# Designing a minibinder against a HEAT repeat protein

The target was a HEAT repeat domain-containing protein from Actinomycetes, possibly a single domain of a longer chain.

Target sequence: MANLLAWFPEYAPTSIPLLTSFVADEGTPAAAATGLVALGLLGEPSVVPSVRRYLDSPFDELRWASAFALTRLGVTDPGVTDALTAALAHPPARSEEMMFLGGDHLGLAAMALTRTPAATTPRAIDAMLAGLANRTDSEKYYLASELFTLVFPADACEVPRSFGGLSRMQQRVIRFVAEREPSVWPSTAMYALRQWNIPTLHADLRTYVGAGPREQ

The binder was a helical minibinder of 89 residues.

Starting sequence: SDYAAAVAGDRVLYDLSLYASALVFLLVFGIISDEEFEKLKDAAEKEAEKKLKRIADKYNYDGYDEMVKPAKSIIKKVKKKAERLRRRR

Folding the sequences together gives this model.
Amino acid sequence: MANLLAWFPEYAPTSIPLLTSFVADEGTPAAAATGLVALGLLGEPSVVPSVRRYLDSPFDELRWASAFALTRLGVTDPGVTDALTAALAHPPARSEEMMFLGGDHLGLAAMALTRTPAATTPRAIDAMLAGLANRTDSEKYYLASELFTLVFPADACEVPRSFGGLSRMQQRVIRFVAEREPSVWPSTAMYALRQWNIPTLHADLRTYVGAGPREQ
Amino acid sequence: SDYAAAVAGDRVLYDLSLYASALVFLLVFGIISDEEFEKLKDAAEKEAEKKLKRIADKYNYDGYDEMVKPAKSIIKKVKKKAERLRRRR
Repeated sequence: MANLLAWFPEYAPTSIPLLTSFVADEGTPAAAATGLVALGLLGEPSVVPSVRRYLDSPFDELRWASAFALTRLGVTDPGVTDALTAALAHPPARSEEMMFLGGDHLGLAAMALTRTPAATTPRAIDAMLAGLANRTDSEKYYLASELFTLVFPADACEVPRSFGGLSRMQQRVIRFVAEREPSVWPSTAMYALRQWNIPTLHADLRTYVGAGPREQ
Repeated sequence: SDYAAAVAGDRVLYDLSLYASALVFLLVFGIISDEEFEKLKDAAEKEAEKKLKRIADKYNYDGYDEMVKPAKSIIKKVKKKAERLRRRR
């Protein structure tokens, strides 16, 4: 991935001080959060101290946006992963300012979290599943793509024959999907299911899950 | 594999969406001019298409045209967003 500054380095001396001042002075949390995301995308490591202090902000928007930016800057300590999991479990209210980034902070938070060492912890997986709950297909597209490609890797050499052969993490994700109303999933999720011998037709998926442990 | 190509392509498209949205932000706050915005937008589109072509070649994936279509759609949406925001100041 090339950052914006790598393409047009002449804008760095102007953009970073202006964005840093904008974030510090802006009274609207959603607008300030957008500035933090932009700082992360620019990729200049020297902004880390300025961005890091927003992990403790009283505003949900600033906490997750600073965590996203820090992940892009290579910082993945527990404070960062805590902010990302909180945003997925308890998403902040949407605003028009956040819509500049495709309107999907769930996708942004998932993209950042899945690139941290904490990505496969039960807490992170549960947070991503919570983010999927009660969402329209368009609202959860990138979150679903990130979750499925994390949990069902494309480079697996051996795949199980049955639900019971899946890991506990994998079983939890598939049970979540089977227990809910049918959804339209992104192509990556459908490819993941097919490569892992998991039925894509919802009725077959429910049978697949029921053939595992004898609980239903 | 087709799965690996789809994952890599999806990540390029998501990065394109983020960078294009950041360009709108820089334009709205006066950090870059309209001319600079158009230049950077076109460069981002070209870079994304180049990465998608590289992915299709790497995985011997014949769906390149289907990966490029969303990239053009992203750029079209960003251009419309920029025009709308310029009208509102």

The site was extended and mostly helical. The binder's first helix ran from target Y191 and T149, past R115 and R72, to a hydrophobic surface around L41, F100 and L19. The following loop and second helix met target Y11, F8 and W7.

All structures and binding effects described here were computed; none was measured. Each step made substitutions in the working design, the best binder so far.

## The ends of the first helix

Step 1 made Y19D+S21A+F25M+E47M. Binder Y19 had hydrogen-bonded to the backbone of target A2 and touched N3, L4 and L41. Binder S21 had met target F100, E47 had met W7, and F25 had covered L19, F22, T34 and G35. Predicted affinity was about the same, and the set was not kept. Aspartate bonded to the backbone of target L4 instead, and M25 retained only T34. Binder F29 picked up target L19, perhaps compensating in part.

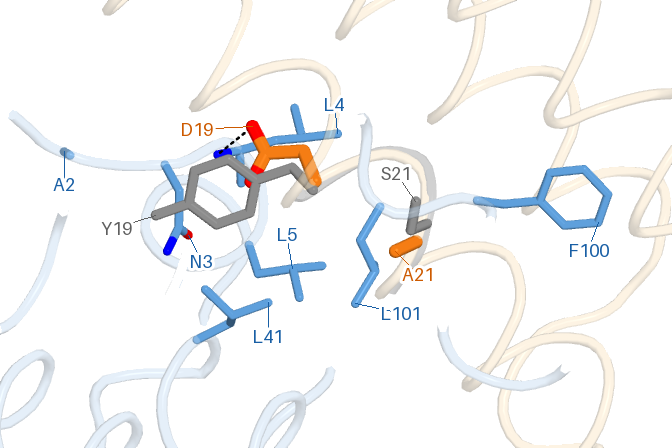
Y19D+S21A near target A2, L4 and F100, with old side chains gray, new ones orange and target residues blue. These views use one predicted model apiece and draw its polar contacts as dashes; the discussion ignores those that don't recur across predictions.

Step 2 combined Y3L+A4Y+V7H+L23W. Binder Y3 had lain among target T149, A154, Y191, A192 and Q195, hydrogen-bonding to the F152 backbone. Binder A4 had grazed A154, V7 had touched T149, and L23 had lacked a steady partner. The calculation disfavored the combination. Leucine lost the F152 bond and T149 contact, and binder D10 lost its bond to target S145. New bonds from Y4 to the target backbone and packing of W23 against target L5 apparently did not offset these losses.

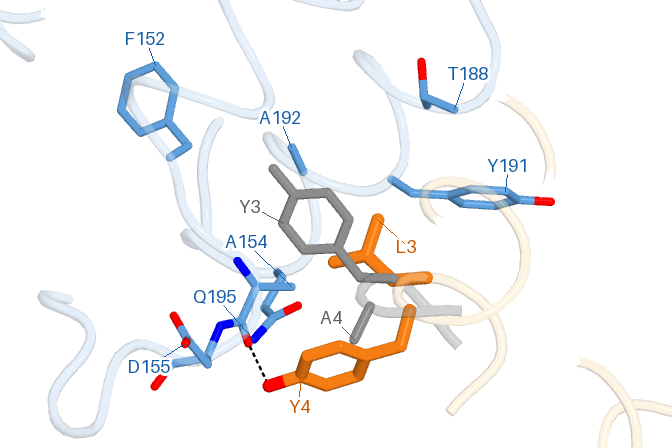
Y3L+A4Y beside target F152, A154, D155 and Y191.

Step 3 made Y3L alone, again replacing the tyrosine bonded to target F152. It was predicted to weaken binding, so Y3 stayed. Leucine preserved much of the packing but missed target T149, and it had no hydroxyl to offer the backbone. The position probably depended on tyrosine's reach and polar tip as well as its hydrophobic ring.

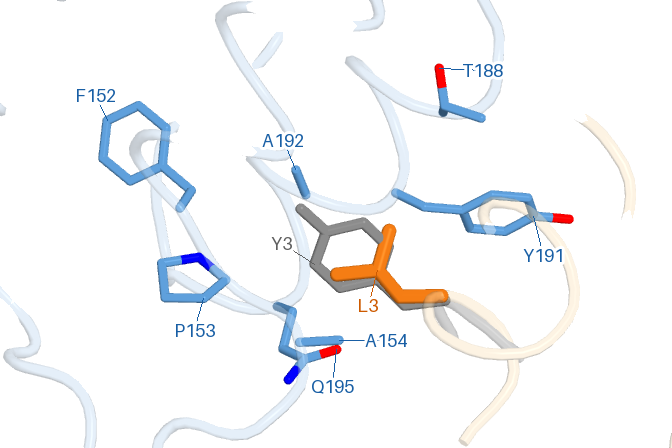
Y3L among target F152, A154, Y191 and Q195.

In step 4, S21Q lengthened a serine that rested against target F100. The predicted effect was neutral, and serine remained. Glutamine met the same ring, suggesting room there for a longer polar side chain.

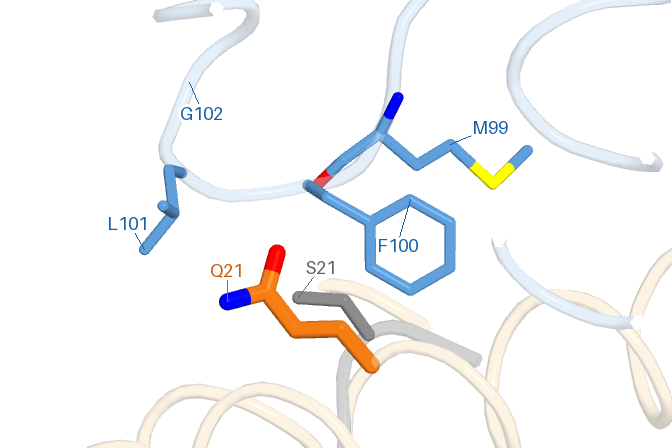
S21Q beside target M99, F100 and L101.

Step 5, F29A, removed a ring at the end of the first helix that had contacted target F22. Predicted affinity was higher, and the substitution entered the working design. Alanine had no steady target partner and no contacts were gained elsewhere, so the contacts did not explain the result.

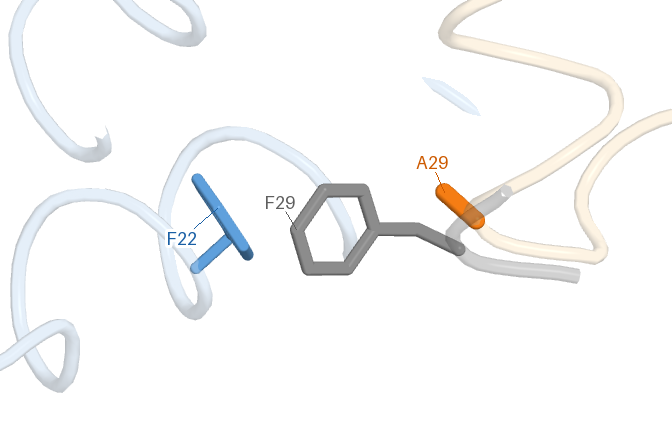
F29A opposite target F22.

## Along the first helix and into the loop

Step 6 made R11K, where the binder's arginine had sat near the like charge of target R115. The calculation showed no clear preference, and R11 stayed. Lysine also placed a positive charge near R115, presumably leaving any repulsion intact.

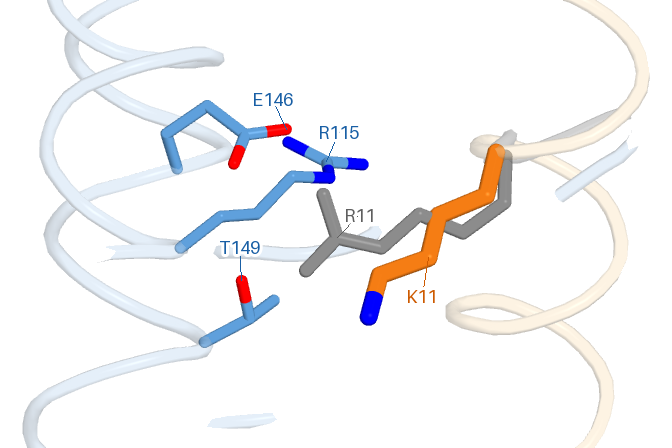
R11K near target R115, E146 and T149.

Step 7 introduced D2Y+Y3K+I31L+E47L. Binder D2 and Y3 had both touched target Y191, with Y3 also bonded to F152. Loop residue I31 had contacted target S15, L18 and L19, and E47 had met target W7. The set was computed to be strongly unfavorable and was discarded. The variant could not be placed reliably on the target, leaving its contacts unknown. Losing Y3 was a plausible contributor, given step 3, but the other substitutions could have shared the blame.

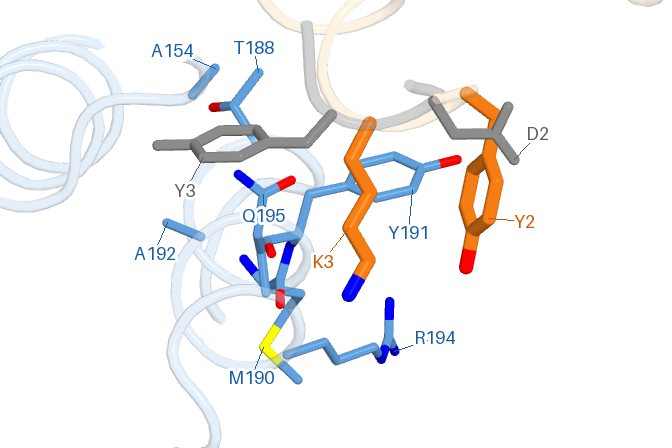
D2Y+Y3K laid onto the earlier design's pose, near target A154, Y191 and Q195.

In step 8, L26M altered a leucine that only brushed target S15 and L19. Predicted binding hardly moved, and leucine was retained. Methionine made similarly faint contact with target L4, L19 and L42, consistent with a marginal role for either side chain.

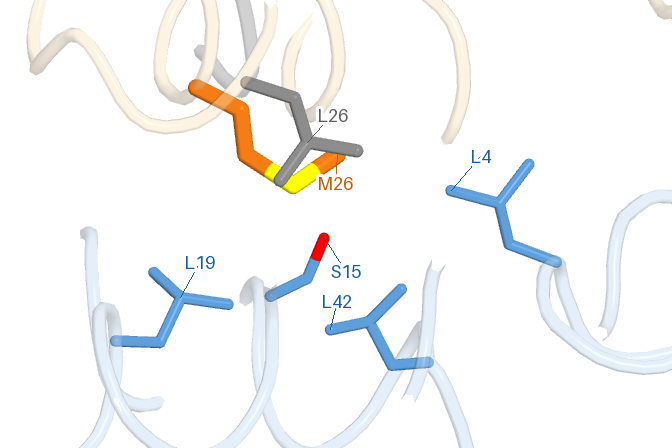
L26M near target L4, S15, L19 and L42.

Step 9 joined D10S+L18I+L40M+Y61L. Binder D10 had touched target T188, binder L18 had met L41 and F100, and L40 had met F8, while Y61 had skimmed Y191. Predicted affinity was similar, so none was carried forward. Binder I18 added target L101, L108 and M111, and M40 added Y11, but S10 made only light contact and L61 had no steady partner. Gains and losses may have balanced.

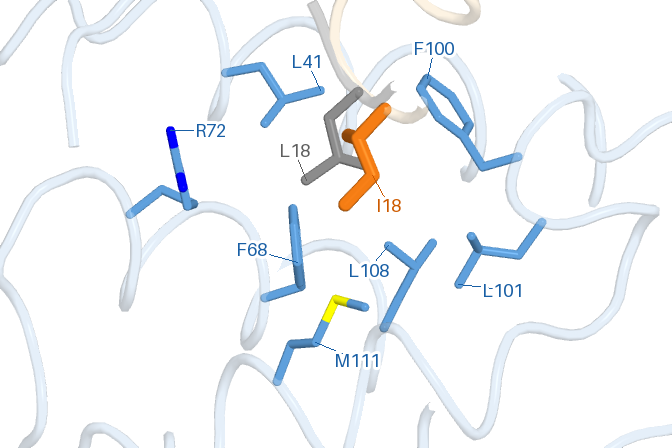
L18I among target L41, F100, L108 and M111.

Step 10 paired L18A+I32T. Binder L18 had packed against target L41 and F100, and loop residue I32 against target Y11. The predicted effect was negative, and the pair was dropped. Alanine kept L41 but lost F100, whereas threonine still reached Y11. Poorer filling of the hydrophobic surface by A18 was a likely cause, although the more polar T32 could also have mattered.

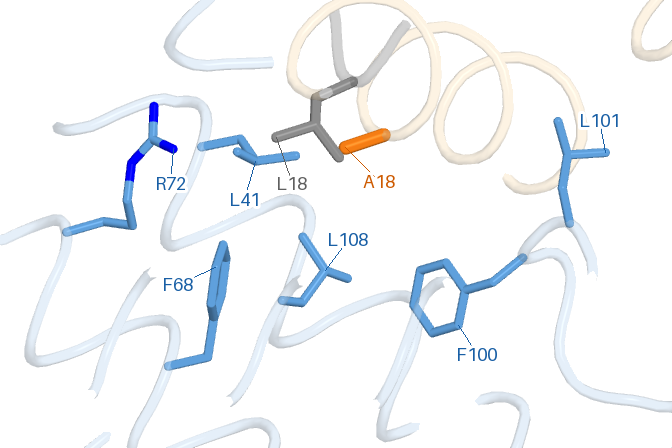
L18A facing target L41, F100 and L108.

Step 11 made I32M at the loop position touching target Y11. It was computed to be about neutral and was not adopted. Methionine maintained the contact, suggesting that either hydrophobic side chain could serve against this ring.

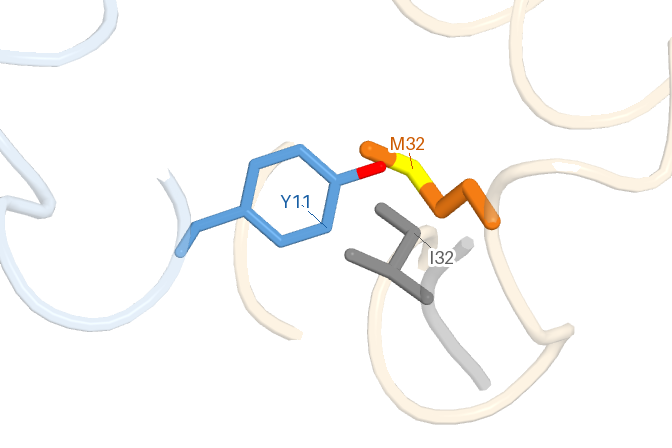
I32M beside target Y11.

Step 12, I31M, changed the neighboring isoleucine, which lay against target S15, L18 and L19. Predicted affinity stayed level, and isoleucine remained. Methionine gave up S15 but held both leucines, which may have been the more important partners.

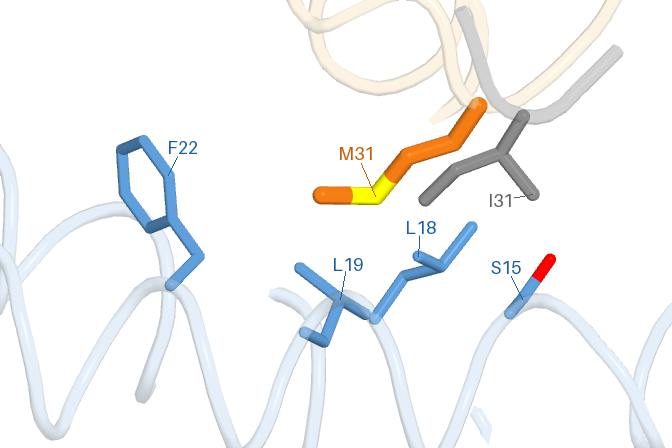
I31M near target S15, L18 and L19.

## The charged patch and the hydrophobic center

Step 13 made Y14K+L85H. Binder Y14 had contacted target M111 and Y142 and hydrogen-bonded to S145, while L85, in the third helix, had grazed target M99. The pair was predicted to strengthen binding and joined the working design. Lysine kept those partners of the tyrosine and added a salt bridge to target E146. Binder D15 also gained a bridge to target R115, and H85 had no steady contact. Lysine's hydrocarbon stem and charged tip probably suited this mixed surface, though neither substitution was tested alone.

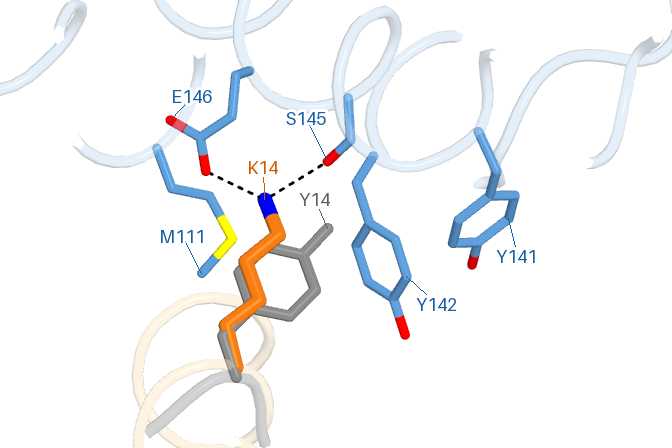
Y14K among target M111, Y142, S145 and E146.

In step 14, A4P+E47S replaced residues then in slight contact with target A154 and L4, respectively. Predicted binding was essentially unchanged, and the pair was left out. Proline settled against A154, serine met target W7, and binder S1 bonded to target Q195. These peripheral contacts seemed to add little overall.

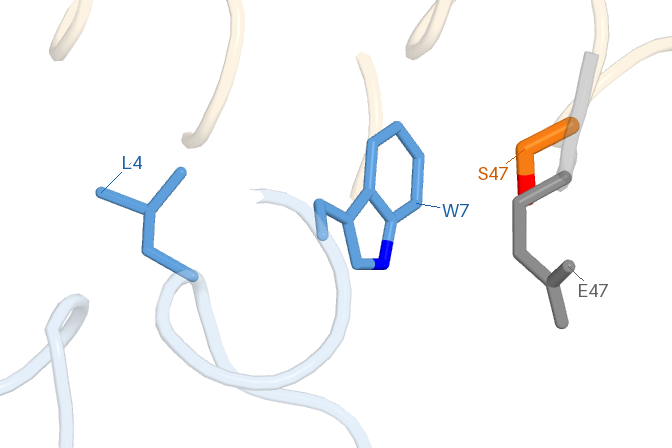
E47S near target L4 and W7.

Step 15 combined R11N+D15E+A22L+A43K. Binder R11 had remained close to target R115, and D15 had formed salt bridges with R72 and R115. Binder A22 had touched target F100, while A43 had lacked a steady partner. The calculation favored the set, and all four substitutions were carried forward.

Binder L22 now reached target L4, A38, L41 and L42 as well as F100. Neutral N11 removed the like-charge pairing, E15 kept only the R72 bridge, and K43 brushed target W7. Fuller hydrophobic packing and reduced repulsion were both plausible reasons, but their contributions could not be separated.

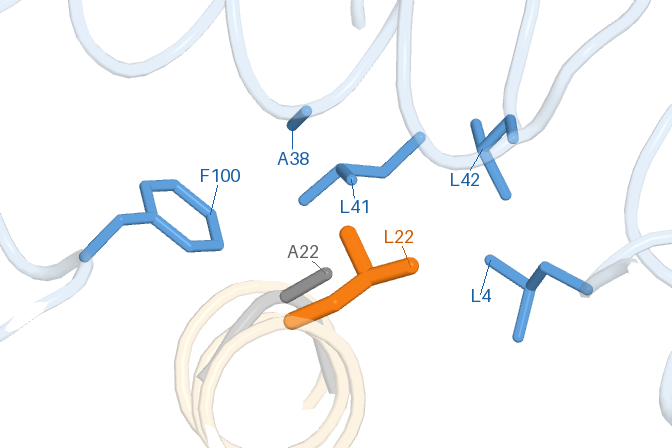
A22L among target L4, A38, L41, L42 and F100.

Step 16 introduced K14R+L22V+L23I+L26F. Binder K14 had bonded to target S145 and E146, and L22 had occupied the hydrophobic center around target L41. Binder L23 and L26 had lightly touched target F8 and L19, respectively. Predicted affinity was lower, and the working design stood. Arginine kept the E146 bridge but lost the S145 bond and approached target R115, while valine retained only L41 and F100. Repulsion, lost bonding or reduced filling may have outweighed the extra packing by I23 and F26.

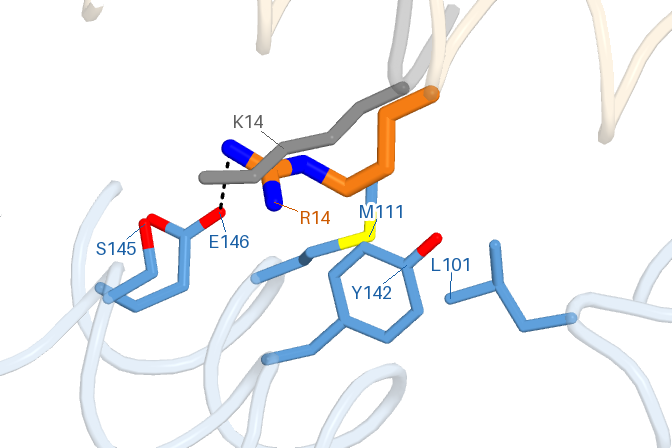
K14R near target M111, Y142, S145 and E146.

## Beside the target's aromatic rings

Step 17 made S21Q+F25T. Binder S21 had rested on target F100, and F25 had spanned target L19, F22, T34, A38 and M99. The calculation rated the pair about level with the working design, which was retained. Threonine held only T34 and A38, while glutamine hydrogen-bonded to the backbone of target M99 and F100. Those bonds may have offset the lost packing, although S21Q alone had brought no predicted gain in step 4.

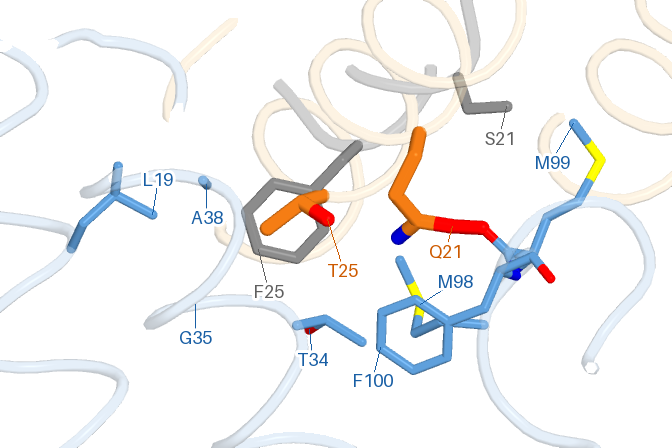
S21Q+F25T near target T34, A38, M99 and F100.

Step 18, D2E, extended an acidic side chain lying against target Y191. The predicted effect was negligible, and aspartate stayed. Glutamate kept the same charge and partner, so the added length appeared unimportant.

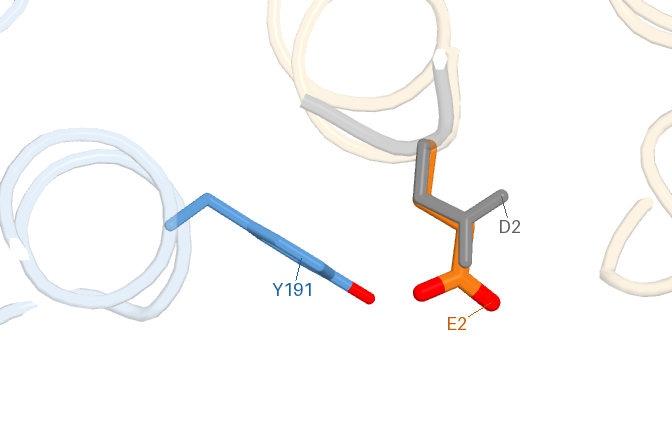
D2E beside target Y191.

## The interface as a whole

The best design emerged at step 15 and carried R11N+Y14K+D15E+A22L+F29A+A43K+L85H. Its predicted binding was far better than that of the starting design, and its interface was modelled with confidence.

Final sequence: SDYAAAVAGDNVLKELSLYASLLVFLLVAGIISDEEFEKLKDKAEKEAEKKLKRIADKYNYDGYDEMVKPAKSIIKKVKKKAERHRRRR

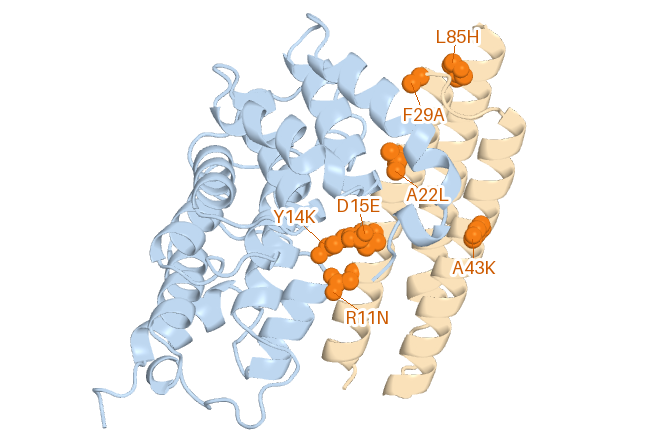
The final complex, with the target pale blue, the binder pale orange and side chains that differ from the start as orange spheres.

The predictions favored a first helix whose chemistry followed the changing surface beneath it. The clearest preference was for tyrosine at binder position 3, packed near target Y191 and bonded to the F152 backbone. At the charged patch, the favored combinations placed lysine at 14 toward target E146, an acidic residue at 15 toward R72, and a neutral residue at 11 beside R115. The hydrophobic center was best served by leucine at 22 and leucine or isoleucine at 18, while alanine was preferred to phenylalanine at 29. Binder F25, I31, I32 and L40 completed the hydrophobic face, and either loop isoleucine could give way to methionine.

The calculations argued against replacing Y3. Less directly, since the evidence came from combined substitutions, they also argued against shrinking binder residues 18 or 22 and against bringing positive charge close to target R115.